User: The target is an Rrf2 family transcriptional regulator from Candidatus Nealsonbacteria: MRISKKTQYGLRAMIHIAKNGKKSLKEIAKAENISVDFLEKILKDLQSNGLLVSKKGSSGGYSLARKPEKIYAGEIVETLEGIVPVECEGCQMARICSSKNIWDDVKDSLQETLYSKTLKDLIK

The starting antibody Fv, numbered sequentially along each chain, is: VH: EVQLVESGGGVVQPGGSLRLSCAASGFKLRRYKMHWVRQAPGKGLEWVSVIRPVVGETYYADSVKGRFSISRDDSKNSLYLQMNSLRTEDTALYYCAKALSWLLGGVPGGRHAMGVWGQGTTVTVSS VL: QSVLTQPPSASGTPGQRVTISCSGSSSNIGNYNVNWYQQLPGTAPKLLIYSNNNRPSGVPDRFSGSKSGTSASLAISGLQSEDEADYYCAALDDSYNRVFGGGTKLTVL

Predicted structure:
Amino acid sequence: MRISKKTQYGLRAMIHIAKNGKKSLKEIAKAENISVDFLEKILKDLQSNGLLVSKKGSSGGYSLARKPEKIYAGEIVETLEGIVPVECEGCQMARICSSKNIWDDVKDSLQETLYSKTLKDLIK
Amino acid sequence: EVQLVESGGGVVQPGGSLRLSCAASGFKLRRYKMHWVRQAPGKGLEWVSVIRPVVGETYYADSVKGRFSISRDDSKNSLYLQMNSLRTEDTALYYCAKALSWLLGGVPGGRHAMGVWGQGTTVTVSS
Amino acid sequence: QSVLTQPPSASGTPGQRVTISCSGSSSNIGNYNVNWYQQLPGTAPKLLIYSNNNRPSGVPDRFSGSKSGTSASLAISGLQSEDEADYYCAALDDSYNRVFGGGTKLTVL
Repeated sequence: MRISKKTQYGLRAMIHIAKNGKKSLKEIAKAENISVDFLEKILKDLQSNGLLVSKKGSSGGYSLARKPEKIYAGEIVETLEGIVPVECEGCQMARICSSKNIWDDVKDSLQETLYSKTLKDLIK
Repeated sequence: EVQLVESGGGVVQPGGSLRLSCAASGFKLRRYKMHWVRQAPGKGLEWVSVIRPVVGETYYADSVKGRFSISRDDSKNSLYLQMNSLRTEDTALYYCAKALSWLLGGVPGGRHAMGVWGQGTTVTVSS
Repeated sequence: QSVLTQPPSASGTPGQRVTISCSGSSSNIGNYNVNWYQQLPGTAPKLLIYSNNNRPSGVPDRFSGSKSGTSASLAISGLQSEDEADYYCAALDDSYNRVFGGGTKLTVL
């Protein structure tokens, strides 16, 4: 099971903003050692999905759309992760697959864990 | 098969109360954002409320805040809408709806979309 | 009174391309993704487009969505009689509310 670099960097960026408040793209990129171009795409996705608010101009930057205790880790992962981490891939009979219950239970545990942690829990 | 079935609608006088239910099958309700959306006769869709997965934090439209309460019972896999201090403008067909998640095929950014809807239950508030 | 503005009606003949607009502001469409719902007469809404331009499984590719600035658009190519329905745009806003357009009644002539 593997989480993408996009998701890892996005989670780090969100934690950074939660700790430090509003920050520009360049400030976050430098602090987290992420290329400006890649981080820009990540922050845009987070903003367009309601997790960040952007403000333009010399005093601009990215800030959290809600308080850290109102943003779950699961929301960040679901926004950025394009591939389901656990899926019966290549199984043409997945609808009648006898092992489907085990993988459904794994998916449930993953979602339970991700939605039990907020950004506030992650910055402590 | 994923299904949502609303019940509990009826006719009630202004100031009255009603509790709507939404029975879910084919998925665990607690894993998804669940919504109530209403539609007054001949009118468009109006969002009413949402309950977030796992922790169950709730949010309400301004028009119902303080009067309506969304909840869920994980053991019964059911969503509820308690409606108090009902007004004639609350007359509508009430839908429950399930939001998308990445577990529905790995689609990023879909978390605010309402992918599965019930058929609704009618609430009429009249004197 | 809808936060998102849609034309109240649209029409076309079978085979035509029809576009339905949705206008908002920076506090909704400008910052957040747009979803589209189809409501056939007497039925519940159905998700048609999510995250601006994505189709759920089972939605024909003749339905497409786009977003530019504070506006979004639903396009229906190869119009069919069964496309006669109400169409709603929706988005999140800065207050964590879900806002809908007023709906567009599409008539297939």

What is the site like?

Reply: It is largely helical, with acidic residues such as Asp45, Glu75, Glu78 and Glu112, the aromatic Tyr72 and Tyr115, and a loop from Gly82 to Pro85. All structures and binding effects here are computational predictions, not experimental measurements.

User: Where does a variant with heavy Arg52 to Ile and heavy Leu100 to Pro stand relative to the starting sequence?

Reply: Far ahead in predicted binding, so it becomes the parent sequence. The starting antibody has no reliably modelled position on the target. Now heavy Ile52, in CDR-H2, rests against target Tyr115, while heavy Pro100, in CDR-H3, makes no lasting contact. A compact hydrophobic side chain may suit that ring, and proline may stiffen the loop, but their contributions cannot be separated.

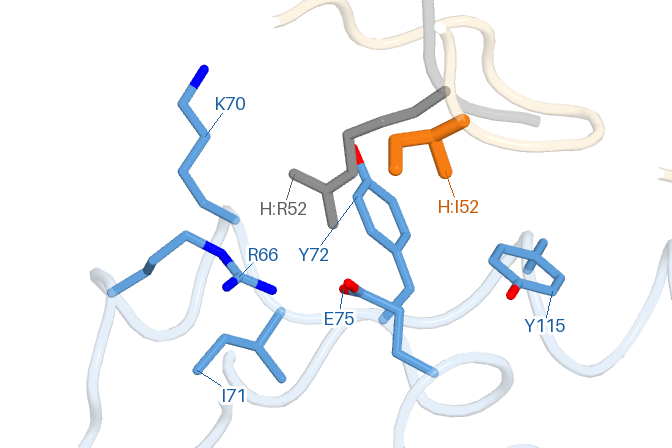
Heavy Arg52 to Ile near target Tyr72, Glu75 and Tyr115, with the old side chain gray, the new one orange and target residues blue. Dashes in these pictures mark polar contacts in a single prediction; only those that persist from model to model count as bonds in the text.

User: Would heavy Val107 to Leu be expected to raise or lower binding?

Reply: Neither; it likely leaves predicted binding about the same, and the parent sequence stays. Neither side chain at this CDR-H3 position holds a contact with the target, so the extra carbon seems to add nothing.

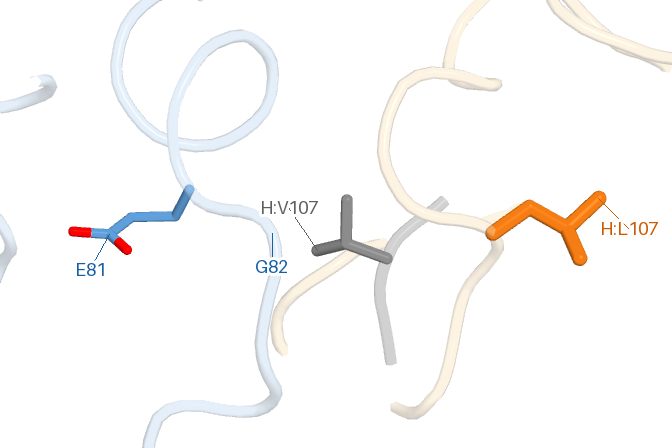
Heavy Val107 to Leu, with target Glu81 and Gly82.

User: Is predicted binding better after light Asn54 to Lys, or not?

Reply: Not better; it is predicted to be essentially unchanged, so Asn stays. This CDR-L2 position lies away from the target, leaving the new charge without a partner. Heavy Arg111 picks up contact with target Glu75, to no apparent benefit.

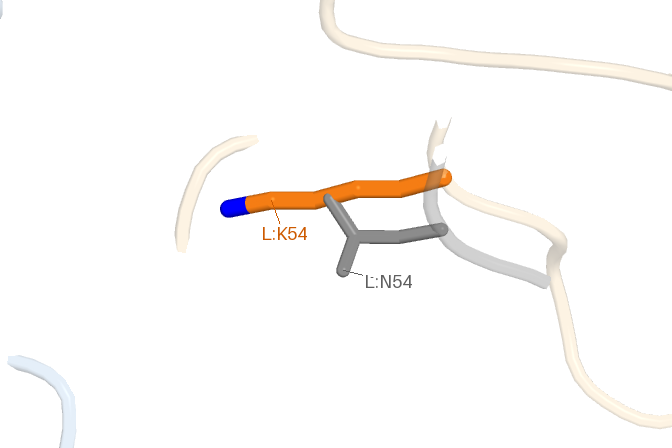
Light Asn54 to Lys, with no target residue close enough to draw.

User: Where does light Asn33 to Tyr stand relative to the parent sequence?

Reply: Ahead in the predictions, and it is carried forward. In CDR-L1, the asparagine lies against target Ser48 and shares a backbone hydrogen bond with it. Tyrosine keeps both, adds a hydrogen bond to target Asp45 and covers target Asn49. Its longer reach and polar tip apparently outweigh two losses: heavy Trp102's hydrogen bond to the target Ile83 backbone, and heavy Leu103's contact with target Gln111.

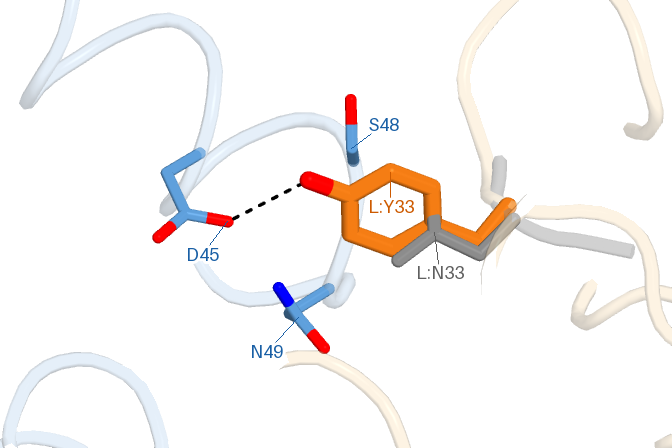
Light Asn33 to Tyr, with target Asp45, Ser48 and Asn49.

User: Would heavy Ala99 to Ser be predicted to raise or lower binding?

Reply: Most likely neither, and it is not kept. Both residues sit at the base of CDR-H3, out of the target's reach. Heavy Trp102 loses contact with target Val84, with little apparent consequence.

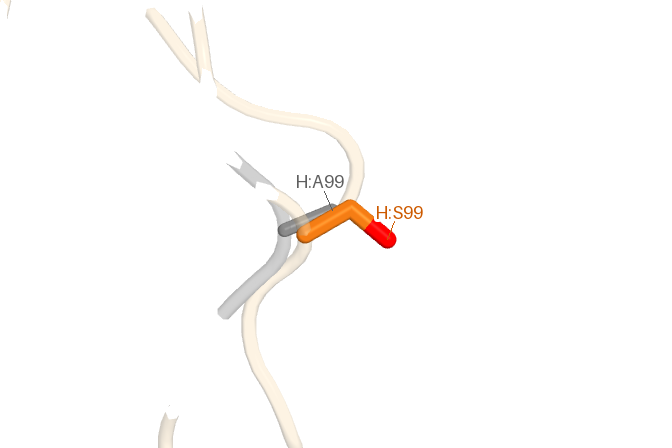
Heavy Ala99 to Ser, with no target residue near enough to show.

User: Is modelled binding better after heavy Arg30 to Tyr together with light Tyr96 to Gln?

Reply: No, it is predicted to be worse, and both are dropped. Heavy Arg30, in CDR-H1, forms a salt bridge with target Glu112, which tyrosine only grazes. Light Gln96, in CDR-L3, keeps the tyrosine's contact with target Arg66 and adds hydrogen bonds to it and to the target Gly50 backbone. Among other shifts, heavy Arg111 comes close to the like-charged target Arg66. That repulsion and the lost salt bridge could explain the decline, though neither replacement can be blamed alone.

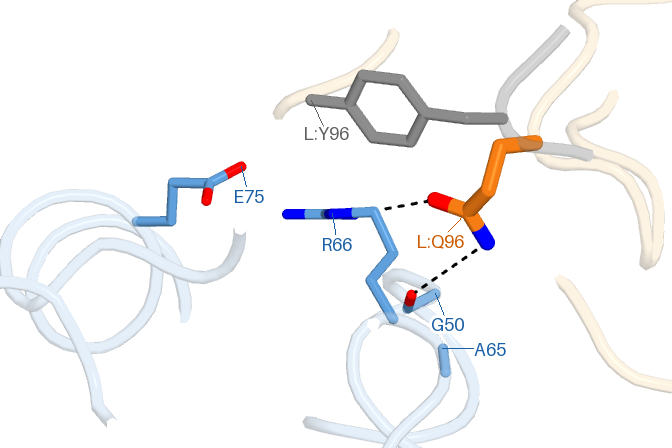
Light Tyr96 to Gln, with target Gly50, Arg66 and Glu75.

User: How does heavy Val55 to Ile compare with the parent sequence?

Reply: It falls far behind in computed binding, so Val stays. Both side chains in CDR-H2 sit against target Tyr72 and Tyr115, and heavy Lys33 even gains a salt bridge with target Glu75. The contacts do not explain the drop; there may be too little room for a larger residue.

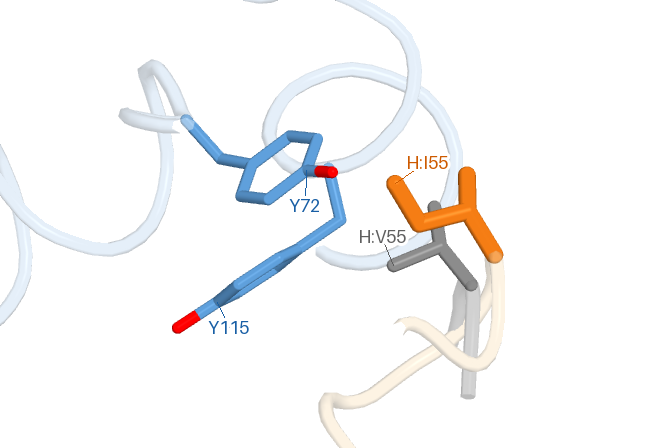
Heavy Val55 to Ile, with target Tyr72 and Tyr115.

User: Would heavy Pro108 to His be expected to raise or lower binding?

Reply: Lower it, most likely, so Pro remains. The proline in CDR-H3 lies against target Gly82, whereas histidine finds no stable contact, and light Asn31 loses its hydrogen bond to target Gln47. Proline's rigid ring probably fits the exposed backbone at that glycine and helps shape the binder's loop.

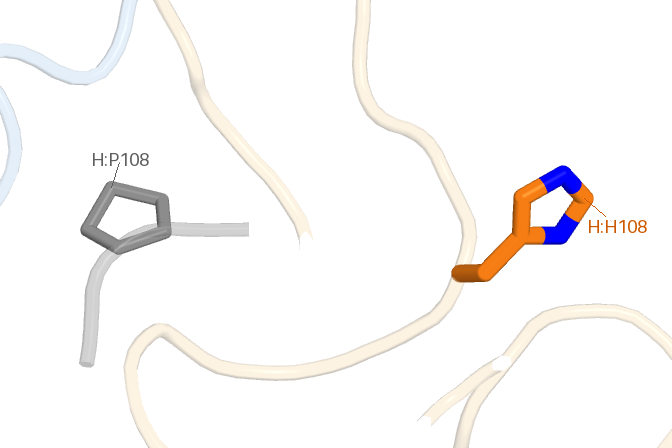
Heavy Pro108 to His, with the old binder laid onto the new pose and no target residue close enough to draw.

User: Is computed binding better after heavy Leu104 to Asp, or not?

Reply: Better, according to the predictions, and this variant becomes the parent sequence. Leucine touches target Lys107, while aspartate has no persistent partner. The gains lie elsewhere: heavy Trp102 makes backbone hydrogen bonds with target Glu78 and Val84, and heavy Lys33 pairs with target Glu75, although heavy Val55 loses target Tyr115. A polar residue here may let CDR-H3 settle more favorably.

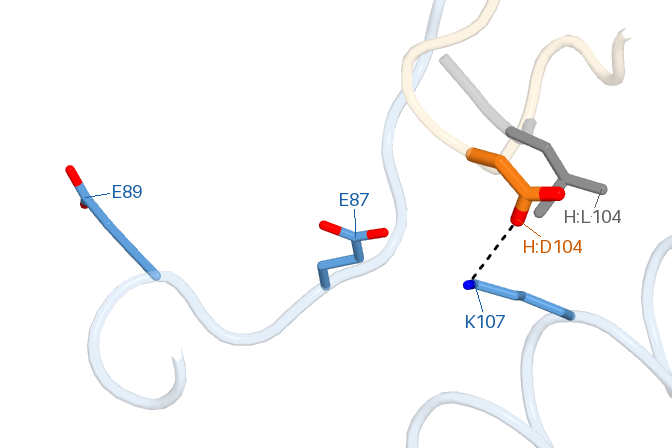
Heavy Leu104 to Asp, with target Glu87, Glu89 and Lys107.

User: Where does heavy Arg30 to Asn with heavy Arg111 to Ile stand?

Reply: About level with the parent sequence in predicted binding, so neither is kept. Heavy Asn30 gives up the salt bridge with target Glu112, but neighboring heavy Arg31 takes it over, which may offset the loss. In CDR-H3, heavy Ile111 trades the arginine's contact with target Thr79 for target Asn49 and Glu78.

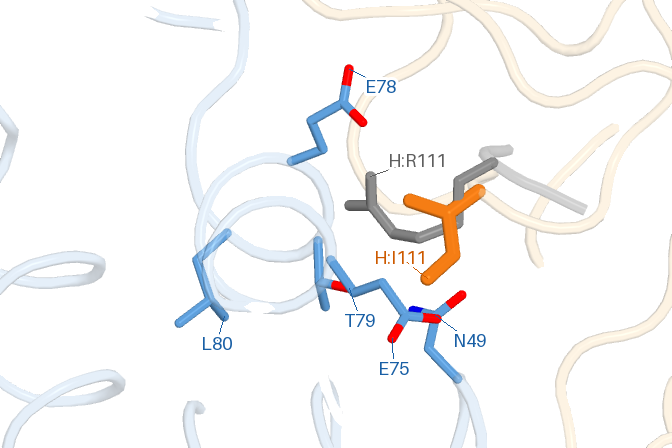
Heavy Arg111 to Ile, with target Asn49, Glu78 and Thr79.

User: Would heavy Pro53 to Tyr with light Tyr33 to Arg be expected to raise or lower binding?

Reply: Lower it sharply, the predictions indicate, and both are discarded. Heavy Tyr53, in CDR-H2, keeps the proline's contact with target Tyr115 and hydrogen bonds to target Glu78. Light Arg33 forms a salt bridge with target Asp45 and still bonds to target Ser48, but loses the backbone-to-backbone pairing there and the contact with target Asn49. Heavy Ile52 leaves both target tyrosines, and heavy Lys33 loses target Glu75. The new polar bonds seem a poor trade for that disturbed fit.

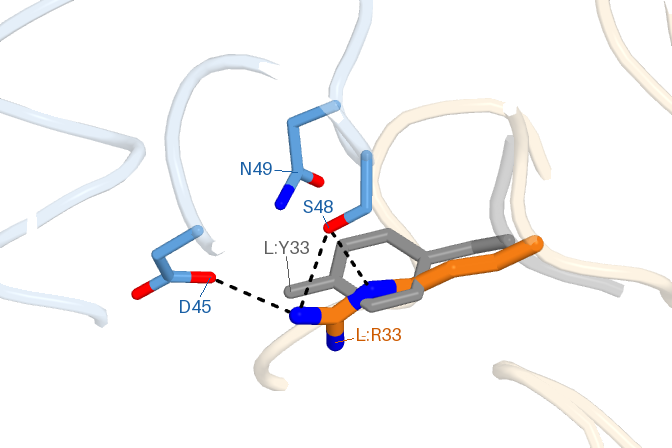
Light Tyr33 to Arg, with target Asp45, Ser48 and Asn49.

User: Is predicted binding better after heavy Lys33 to Arg?

Reply: Not better; the modelled binding is much the same, and Lys stays. Either residue in CDR-H1 forms the salt bridge with target Glu75, suggesting that the charge matters more than the shape. Heavy Ile52 loses contact with target Tyr115 without evident cost.

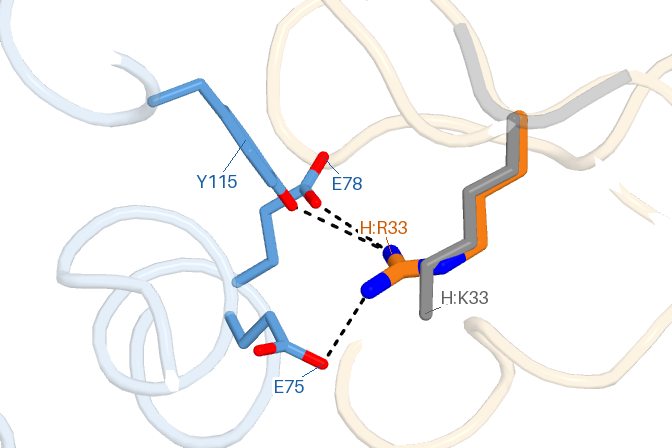
Heavy Lys33 to Arg, with target Glu75, Glu78 and Tyr115.

User: Where does heavy Gly105 to Asp with heavy Gly115 to Asp stand relative to the parent sequence?

Reply: Ahead in predicted binding, and both are carried forward. Heavy Gly105 only brushes target Ile83, heavy Gly115 has no firm contact, and neither aspartate engages the target. Instead, heavy Gly109 gains a backbone-to-backbone hydrogen bond with target Gly82. Replacing flexible glycines may steady CDR-H3, but either replacement or both could be responsible.

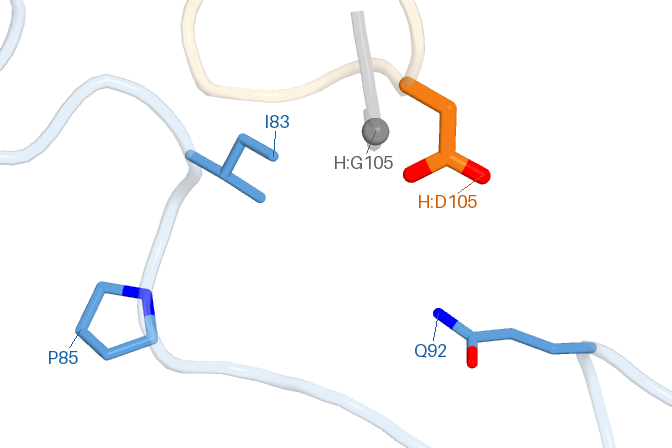
Heavy Gly105 to Asp, with target Ile83, Pro85 and Gln92.

User: Would light Tyr32 to Met be expected to raise or lower binding?

Reply: Lower it, most likely, so Tyr is retained. Both residues in CDR-L1 contact target Gly50, but a flat ring may cover a glycine better than a flexible chain does. Heavy Gly109 also loses its bond to target Gly82, while heavy Arg111 gains a backbone hydrogen bond to target Asn49.

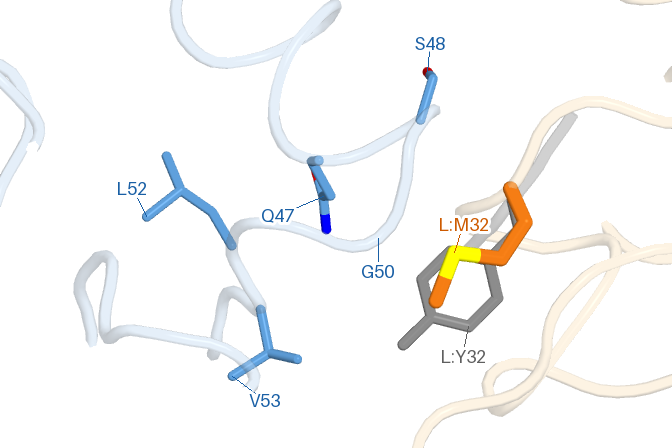
Light Tyr32 to Met, with target Gln47, Ser48 and Gly50.

User: Is modelled binding better after heavy Pro53 to Ile with light Tyr33 to Gln, or not?

Reply: No, it is predicted to be far worse, and the parent sequence stays. Heavy Ile53 keeps target Tyr115 and adds target Gln111. Light Gln33 still touches target Ser48 but loses the tyrosine's hydrogen bonds and its contact with target Asn49. Heavy Lys33, Ile52 and Pro108 lose target Glu75, Tyr72 and Gly82, respectively. Heavy Pro53 and light Tyr33 are again replaced together, so their shares of the loss are unresolved.

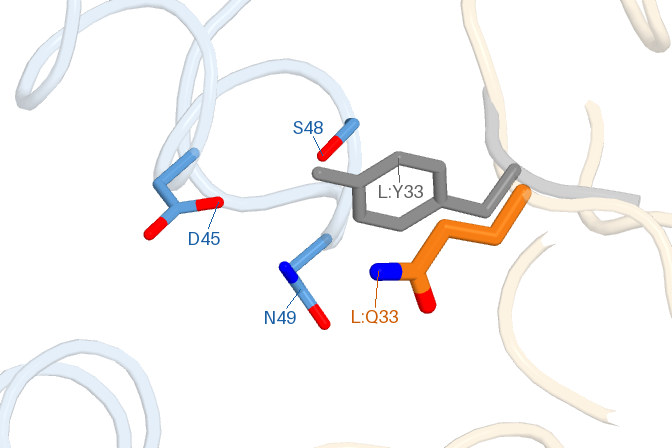
Light Tyr33 to Gln, with target Asp45, Ser48 and Asn49.

User: Which design is best overall?

Reply: The variant combining heavy Ile52, Pro100, Asp104, Asp105 and Asp115 with light Tyr33. Its predicted binding is far better than the starting antibody's, and its interface is confidently modelled.

Its sequence is: VH: EVQLVESGGGVVQPGGSLRLSCAASGFKLRRYKMHWVRQAPGKGLEWVSVIIPVVGETYYADSVKGRFSISRDDSKNSLYLQMNSLRTEDTALYYCAKAPSWLDDGVPGGRHAMDVWGQGTTVTVSS VL: QSVLTQPPSASGTPGQRVTISCSGSSSNIGNYYVNWYQQLPGTAPKLLIYSNNNRPSGVPDRFSGSKSGTSASLAISGLQSEDEADYYCAALDDSYNRVFGGGTKLTVL

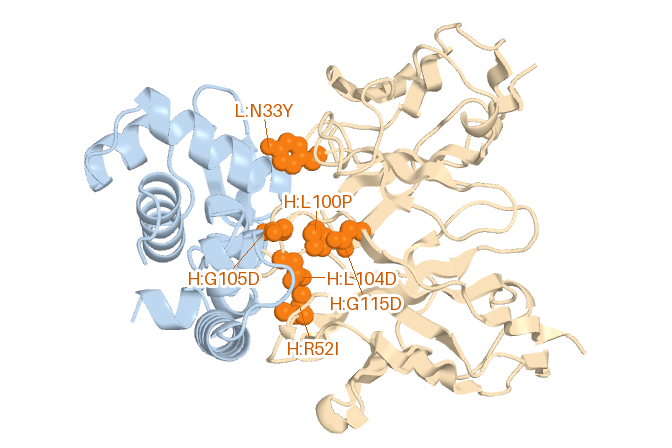
The whole final complex, with the target pale blue, the binder pale orange and side chains that differ from the start as orange spheres.

User: What does this target want from a binder?

Reply: The predictions favor compact hydrophobic residues against target Tyr72 and Tyr115, supplied by heavy Ile52, Pro53, Val54 and Val55, with heavy Glu57 pairing with target Lys70 nearby. They favor positive charges facing target Asp108, Glu112 and Glu75, from heavy Lys28, Arg30, Arg31 and Lys33, with Arg serving about as well as Lys at heavy 33.

In CDR-H3, the large ring of heavy Trp102 lies across target Val77, Ile83, Val84, Pro85 and Leu114, while heavy Pro108 and Gly109 meet target Gly82. Aspartates at heavy 104, 105 and 115 accompany better predicted binding without steady contacts of their own. On the light chain, the predictions favor Tyr32 over target Gly50 and Tyr33 reaching target Asp45, Ser48 and Asn49.

They disfavor enlarging heavy Val55 to Ile, replacing heavy Pro108 with His or light Tyr32 with Met, and exchanging heavy Pro53 and light Tyr33 together. Extra hydrogen bonds or salt bridges do not ensure better predicted binding when the surrounding fit is lost.